Design review: an 88-residue minibinder against a peptidase from Desulfocurvibacter africanus

The target is a peptidase from the bacterium Desulfocurvibacter africanus; the sequence used may be only one domain of it.

Target sequence: MDYIPKYFIIHELMSREDLAKLSQRVNWEQIAWQIFDPRILQVADLIRKRYGKMVCNTWHWGGVCHYRGWRSSECTVGTEYSQHRFGRAIDLIPVEVVVEEIRKDIKAGEDFHWITCIEQNVSWLHVDCRNYKGLLLV

The site combines several surfaces. Arg48 and Lys53 bring positive charge, and Glu96 brings negative charge. Val55, Thr58 and Trp61 form a largely greasy area beside Gly62, Gly63 and Val64. A loop running from Ile93 to Val98 offers both side chains and exposed backbone.

Starting binder: MSDREFAERLIRILREAERENPDIIAILAEAFFGERPRGTRRERREAFRRIVLARSREQLEGFLEFARELLRRRFGAETWERFERLAR

The predicted pose of the binder on its target:
Amino acid sequence: MDYIPKYFIIHELMSREDLAKLSQRVNWEQIAWQIFDPRILQVADLIRKRYGKMVCNTWHWGGVCHYRGWRSSECTVGTEYSQHRFGRAIDLIPVEVVVEEIRKDIKAGEDFHWITCIEQNVSWLHVDCRNYKGLLLV
Amino acid sequence: MSDREFAERLIRILREAERENPDIIAILAEAFFGERPRGTRRERREAFRRIVLARSREQLEGFLEFARELLRRRFGAETWERFERLAR
């Protein structure tokens, strides 16, 4: 495995049902991390380090968020070709700063050149590392 | 500690965390309970109180653990313990 996040546990990045299925396998944690593109895992840590605490999935503690990291083919949330399904996307709620502050910095391009897409006009920070030259605003 | 006393203490703990981040109540309520308090800070506090008081002890224990993990990593264990002490 090339990269393991310093600031996120796997429960924050996979749904309850996907993790339950994986946990039945030998070496399940290694397999779980191998689903992700290492660029998005490094991006997540960079954002966390620069801007403070981030909320992703909350189901591990009994919360309602399940699908802010990887989405398996069985997931009904999002579109068929969502970058979440390819382990290249993450949705984060910043605790310390306003989401738009982070979006502004990403648009300025400094230290975030792996990010090739962000969503506008939503209350969370969606970032992904899709195969796109430049920065797609959706 | 009764379920109501636990809920009241939880509300006090989160009010102390609000001093560090004024939007923390709205952020955590949406992320954990699926309900985003809206309006002025006072209105958000009242909405958060209603959300918390409507939840089971088990749900509130999970929420406290979630909040502890989230805020403790940002503020450190000593700071979080101070918040809990102040919320008596």

In the starting model, two binder helices did most of the work. On helix 2, Ile24 and Ile27 rested against target Val95, Ala31 met Val55, and Phe32 covered Trp61 and the two glycines. On helix 4, Phe66 filled the space between Val55, Thr58 and Trp61, Leu70 lay against Lys53, Val55 and Val95, and Arg74 paired with Glu96. Just before helix 2, the side chain of Asn21 hydrogen-bonded to the backbone of Val95.

Everything reported here is computed: variants are ranked by how a structure prediction model scores the interface, and nothing was measured at the bench. Each variant is compared with the parent sequence, meaning the best design up to that point.

1. The first variant carried D23N, near the start of binder helix 2, and it was favored by the calculation, so it became the parent sequence. Neither Asp23 nor Asn23 held a lasting contact with the target. The differences lay on helix 4: Arg74 left Glu96 and sat near the similarly charged Arg48, Phe75 reached Lys53, and Leu70 gave up Val95. These mixed shifts do not explain the gain.

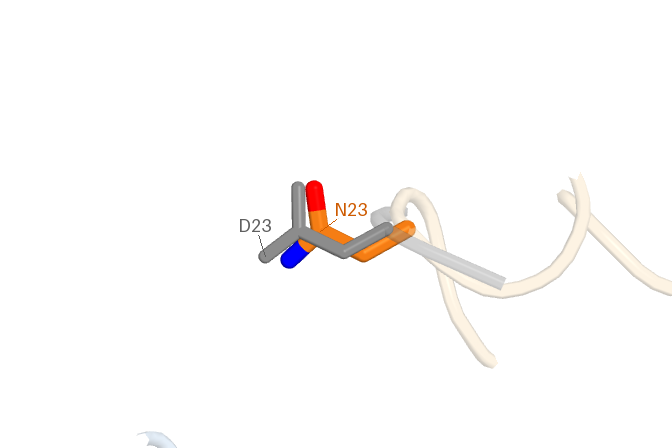
Close-up of D23N, with the old side chain in gray and the new one in orange; target residues would be blue, but none is close enough to be drawn. Throughout, dashed lines are the polar contacts of just the one model drawn; the description keeps to bonds found in a majority of the models.

2. Next came F66G, in the middle of binder helix 4. The swap was strongly disfavored by the calculation, and the parent sequence stayed as it was. Phe66 had been lodged among target Val55, Thr58 and Trp61. With Gly66, the model found no placement it could trust. A likely reason is that glycine has no side chain to fill the space an aromatic ring had occupied.

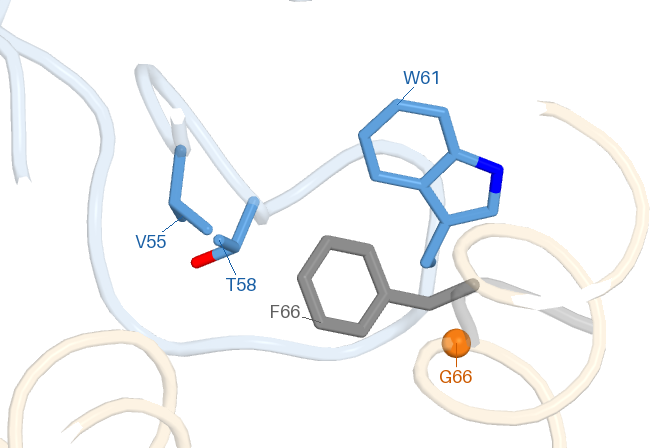
Close-up of F66G beside target residues Val55, Thr58 and Trp61.

3. The third variant joined N21I, in the loop before helix 2, + L70F, on helix 4. Computed binding went down sharply, and neither swap was kept. Asn21 had used its side chain to hydrogen-bond to the backbone of target Val95, while Leu70 had covered Lys53 and Val55. No reliable pose came back for the pair. Isoleucine cannot replace the hydrogen bond, which may have contributed, but the result cannot be divided between the two swaps.

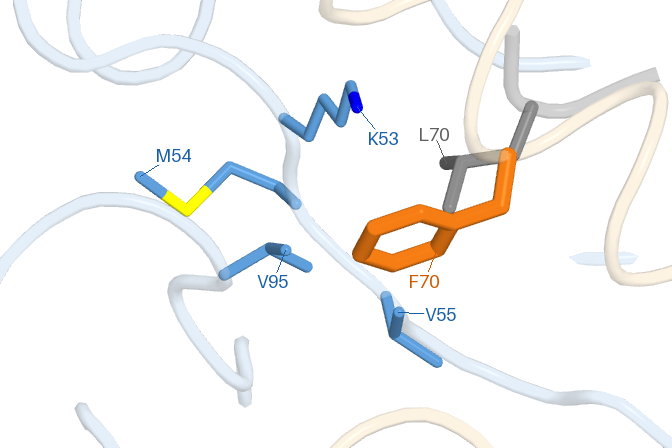
Close-up of L70F, with the variant laid onto the earlier design's pose, near target residues Lys53, Met54, Val55 and Val95.

4. E65P changed a helix 4 residue whose side chain lay against target Trp61. The variant ranked far lower than the parent sequence, which was retained. The model no longer placed the binder with any confidence. Proline generally fits poorly inside a helix, so the damage probably reached beyond the single contact with Trp61.

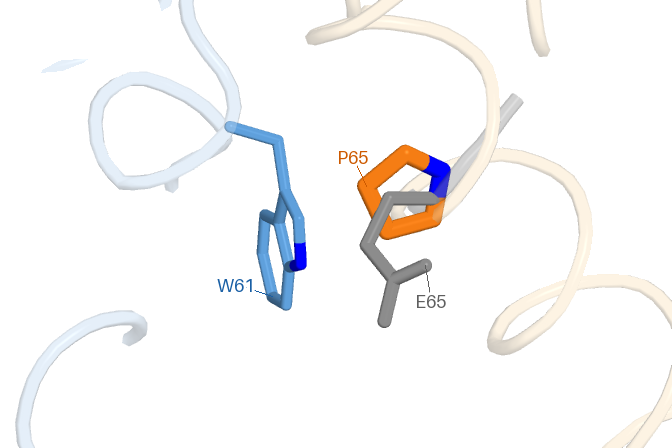
Close-up of E65P, with the variant laid onto the earlier design's pose, near target residue Trp61.

5. A31I, on helix 2, + R74E, near the end of helix 4, were tried together. The pair was disfavored, and the parent sequence carried on unchanged. Ile31 kept the contact with target Val55 and the backbone hydrogen bond to Thr58, and added Ile93. Arg74 had been crowded by the like charge of Arg48; Glu74 moved to Lys53 and Glu96, where it met a like charge again. That new clash of charges may have hurt, though the swaps were not separated.

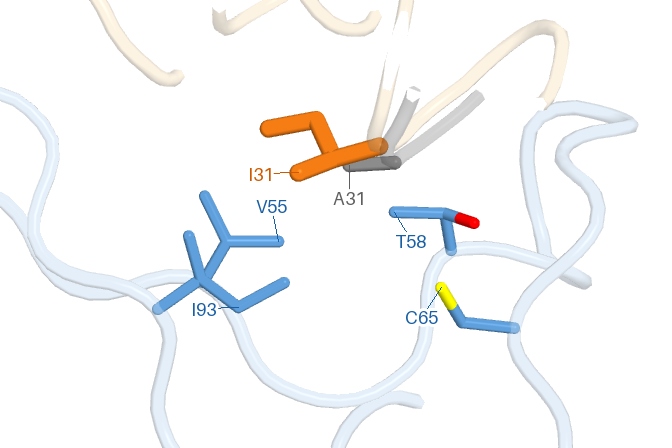
Close-up of A31I near target residues Val55, Thr58, Cys65 and Ile93.

6. N21D, in the loop, + F32P, on helix 2, made up the sixth variant. It ranked far lower, so both swaps were dropped. Phe32 had covered target Trp61, Gly62 and Gly63 while its backbone paired with that of Val64, and Asn21 had hydrogen-bonded to the backbone of Val95. The model could not settle on a pose for the pair. Losing the aromatic side chain is a plausible cause, but the share owed to Asp21 is unknown.

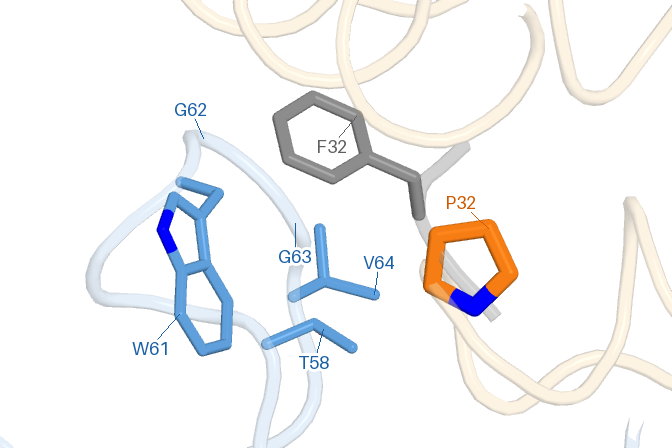
Close-up of F32P near target residues Thr58, Trp61, Gly62, Gly63 and Val64.

7. F32N returned to that helix 2 position, this time + G62V on binder helix 4. Again computed binding went down by a wide margin, and the parent sequence held its place. The binder's own Gly62 had made only slight contact with target Trp61, whereas Phe32 had covered much more. No dependable pose emerged. Asparagine is smaller and more polar than phenylalanine, which probably suits this greasy area less well, although Val62 could also have contributed.

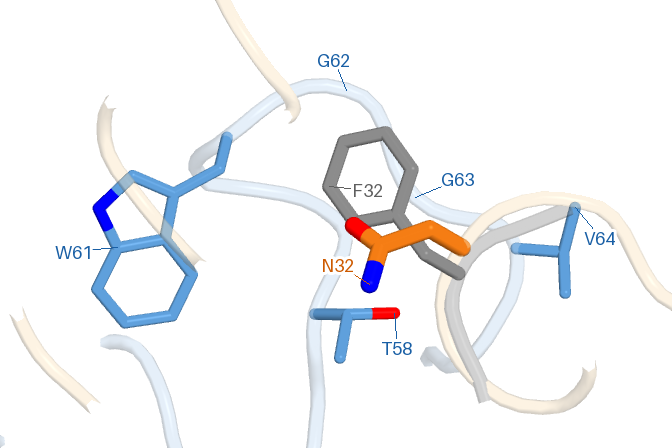
Close-up of F32N, with the variant laid onto the earlier design's pose, near target residues Thr58, Trp61, Gly62, Gly63 and Val64.

8. I27A, on helix 2, + R74V, on helix 4, came as a pair. The calculation strongly favored it, and both swaps entered the parent sequence. Ile27 had pressed on target Val95; Ala27 only grazed Ile93, Pro94 and Val95. Val74 lay against Lys53 and Glu96, away from the like charge of Arg48. Nearby, the side chain of Asn21 shifted its hydrogen bond to the backbone of Glu96, and that of Asn23 gained one to the backbone of Pro94. Relief from the repulsion near Arg48 may have helped, but credit belongs to the pair.

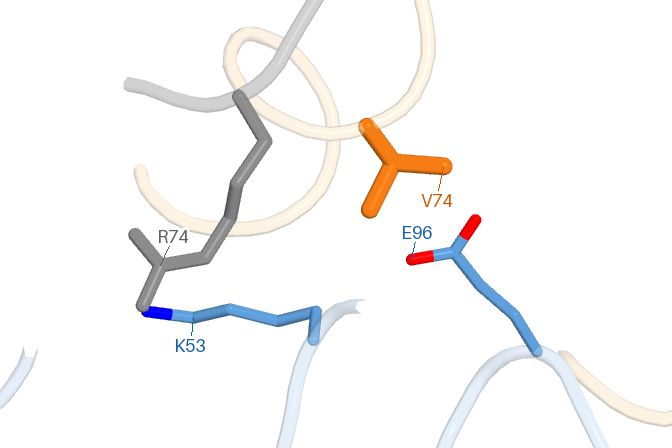
Close-up of R74V, with the old binder laid onto the new pose, near target residues Lys53 and Glu96.

9. F32T tested position 32 by itself. The variant was strongly disfavored, and Phe32 stayed. Thr32 made only faint contact with target Val64, and the cover over Trp61, Gly62 and Gly63 was gone. The side-chain hydrogen bonds from Asn21 to the backbone of Glu96, and from Asn23 to the backbones of Pro94 and Val95, were lost too. Threonine is smaller and has no aromatic ring, which probably left Trp61 poorly covered.

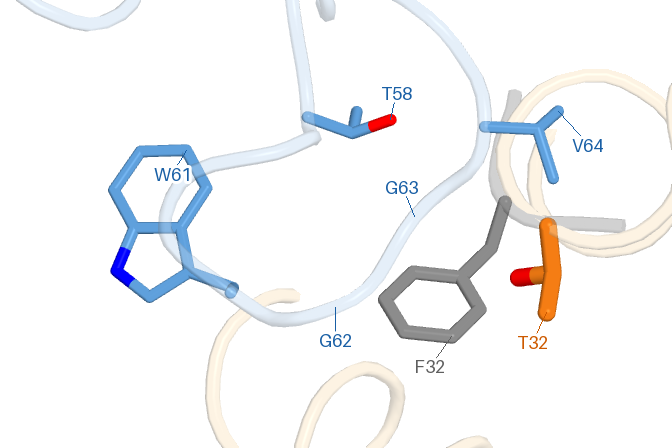
Close-up of F32T near target residues Thr58, Trp61, Gly62, Gly63 and Val64.

10. A27R placed a long, charged side chain on helix 2, facing the target's 93–98 loop. It ranked far lower, leaving Ala27 in the parent sequence. Arg27 did gain contacts: side-chain hydrogen bonds to the backbones of Val95 and Val97, and packing against Val95 and Val98. Yet Asn21 lost its hold on Glu96, and Asn23 lost its hydrogen bond to the backbone of Pro94. The bulk of arginine may have pushed these neighbors out of place.

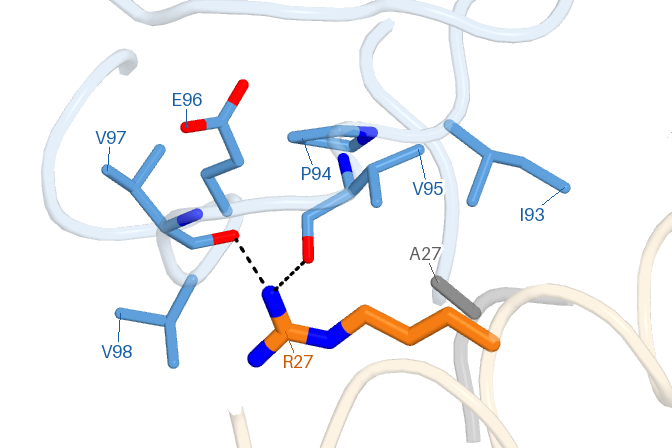
Close-up of A27R near target residues Ile93, Pro94, Val95, Glu96, Val97 and Val98.

11. N21K, in the loop, + R73D, on helix 4, changed charge at both ends of the interface. The pair was favored by the calculation and became part of the parent sequence. Lys21 gave up the hydrogen bond to the backbone of Glu96 but formed a salt bridge with that residue's side chain. Arg73 had only brushed Lys53, while Asp73 formed salt bridges with Arg48 and Lys53. Opposite charges now faced each other at both positions, a likely reason for the gain, though the two shares cannot be told apart here.

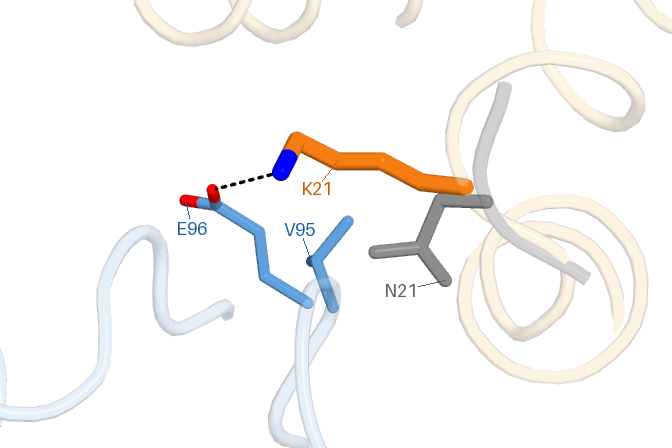
Close-up of N21K near target residues Val95 and Glu96.

12. A27P + A31E altered two positions on helix 2. Computed binding fell steeply, and neither swap was adopted. Ala27 had been resting on target Val95; Pro27 held nothing firmly. Glu31 kept Val55 and the backbone hydrogen bond to Thr58, and added Ile93 and a salt bridge with Arg68. Meanwhile Lys21 lost Glu96 altogether. Proline's poor fit within a helix may be to blame, but Glu31 was not tested alone.

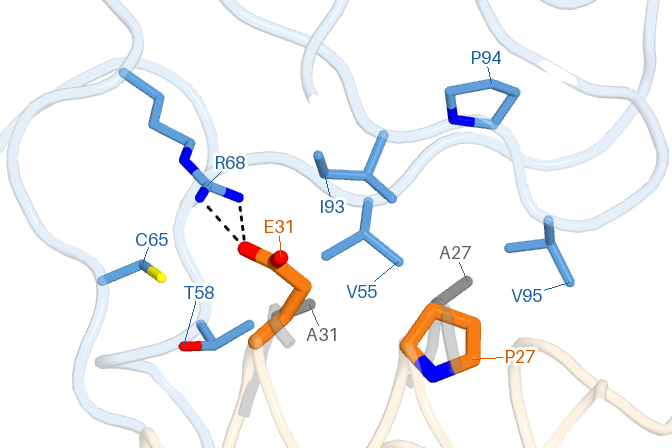
Close-up of A31E and A27P near target residues Val55, Thr58, Cys65, Arg68, Ile93, Pro94 and Val95.

13. G62R + E65R put two arginines on binder helix 4, near target Trp61. The calculation ranked the variant level with the parent sequence, which was kept. Arg62 touched Trp61 and the target's Gly62 only lightly, and Arg65 lost the contact with Trp61 that Glu65 had made. That contact may therefore matter little, unless Arg62 made up for its loss.

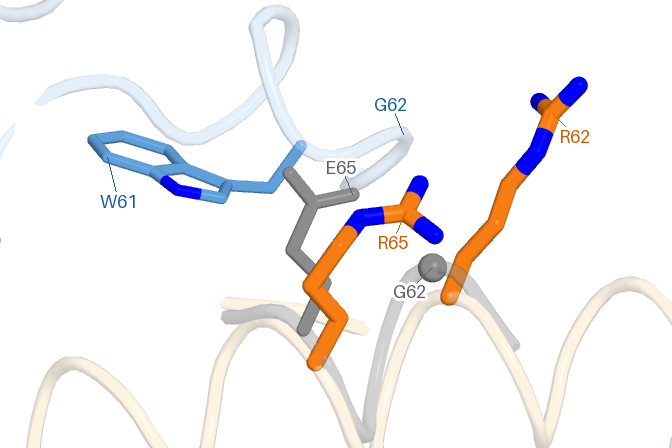
Close-up of G62R and E65R near target residues Trp61 and Gly62.

14. E58A + L70R also changed helix 4. The variant ranked lower, and the parent sequence was left alone. Position 58 had no lasting target contact before or after. Leu70 had covered Lys53 and Val95; Arg70 instead formed a salt bridge with Glu12, hydrogen-bonded through its side chain to the backbone of Tyr7, and lay against Trp61. It also sat near Lys53, and that repulsion may have outweighed the new contacts.

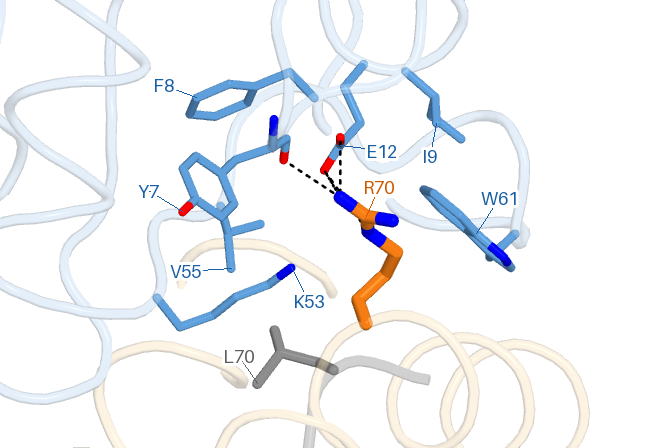
Close-up of L70R near target residues Tyr7, Phe8, Ile9, Glu12, Lys53, Val55 and Trp61.

15. D73F tested the recently introduced aspartate on helix 4 without any companion swap. It was strongly disfavored, and Asp73 remained. The salt bridges with target Arg48 and Lys53 disappeared, leaving Phe73 in slight contact with both, and Ala27 lost Val95. Phenylalanine has no charge to offer two positive residues, which probably accounts for much of the drop.

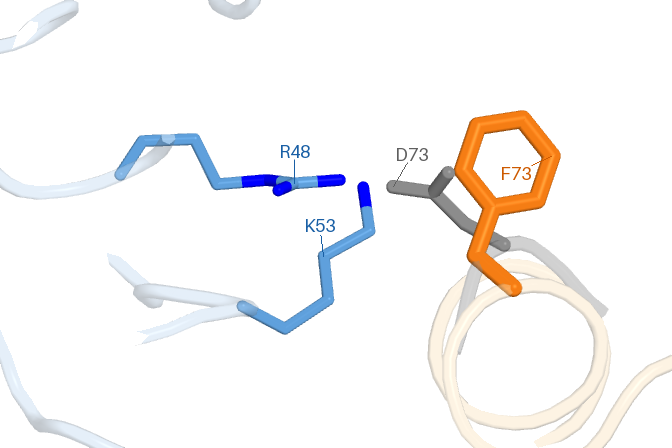
Close-up of D73F near target residues Arg48 and Lys53.

16. K21L, in the loop, + F63M, on helix 4, followed. Computed binding went down, and the parent sequence was not changed. Leu21 touched Lys53, Val95 and Glu96 but could not keep the salt bridge with Glu96, a probable part of the cost. Met63 grazed Trp61 much as Phe63 had. Phe32 also lost its backbone pairing with Val64. The swaps were not separated.

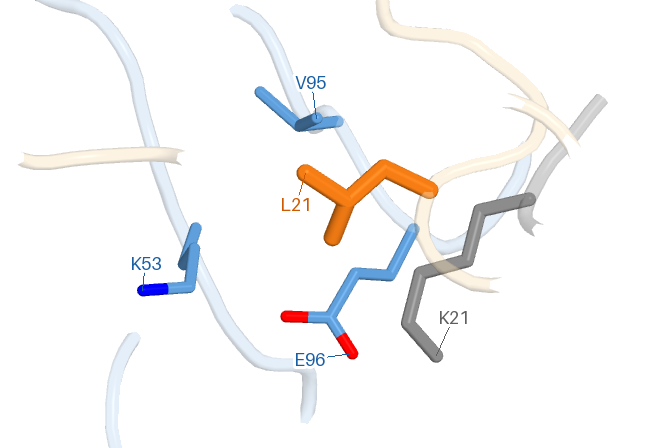
Close-up of K21L near target residues Lys53, Val95 and Glu96.

17. A27Y, on helix 2, + G34M, in the loop after it, formed the last variant. It ranked far lower, so the parent sequence stood. Tyr27 still rested on target Val95, and Met34 gained Val64 and Cys65. Against that, Lys21 no longer lay along Glu96, and Asn23 lost side-chain hydrogen bonds to the backbones of Pro94 and Val97. Tyrosine's size may have disturbed these neighbors, though Met34 could share the blame.

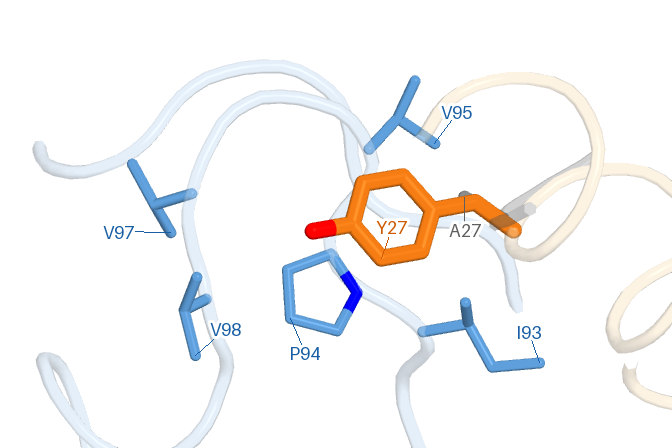
Close-up of A27Y near target residues Ile93, Pro94, Val95, Val97 and Val98.

The best design overall was therefore the variant from paragraph 11, which carries N21K + D23N + I27A + R73D + R74V relative to the start. The calculation ranks it far above the starting binder, with a confidently predicted interface. Whether it binds in reality is unknown.

Final binder: MSDREFAERLIRILREAEREKPNIIAALAEAFFGERPRGTRRERREAFRRIVLARSREQLEGFLEFARELLRDVFGAETWERFERLAR

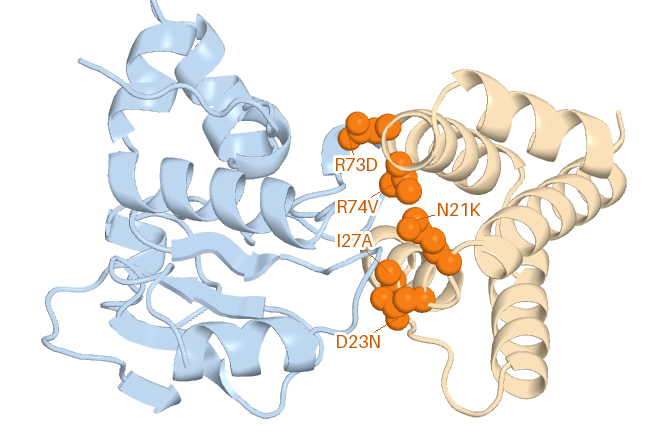
The whole final complex, with the target in pale blue, the binder in pale orange, and the side chains that differ from the start shown as orange spheres.

What this target wants from a binder, as far as the predictions go, is first of all aromatic cover. They favor Phe32 over Trp61, Gly62 and Gly63, and Phe66 among Val55, Thr58 and Trp61. Single swaps to Thr32 and Gly66 were each strongly disfavored, and the paired trials of Pro32 and Asn32 agree.

The second need is matched charge. Asp73 suits Arg48 and Lys53, as its replacement by phenylalanine showed. A positive residue at position 21 appears to suit Glu96, but the evidence comes only from pairs. At position 74, valine is the best choice seen; glutamate, facing Glu96, ranked lower, again in a pair.

The third is a small residue where helix 2 passes the 93–98 loop. Alanine at position 27 is favored: arginine alone was strongly disfavored, as were proline and tyrosine in pairs. Asn23 was favored on its own, and in the final model its side chain hydrogen-bonds to the backbones of Pro94, Val95 and Val97. Alanine at 31 and leucine at 70 also look worth keeping, though their replacements were tested only alongside other swaps.

Position 65 seems more forgiving of side chain, since arginine there, paired with Arg62, cost nothing, but proline was strongly disfavored. The predictions therefore advise against proline within these helices, bulk at position 27, loss of the aromatic rings at 32 and 66, and like charges facing Arg48, Lys53 or Glu96. They also caution against counting contacts: several variants gained new ones and still ranked lower.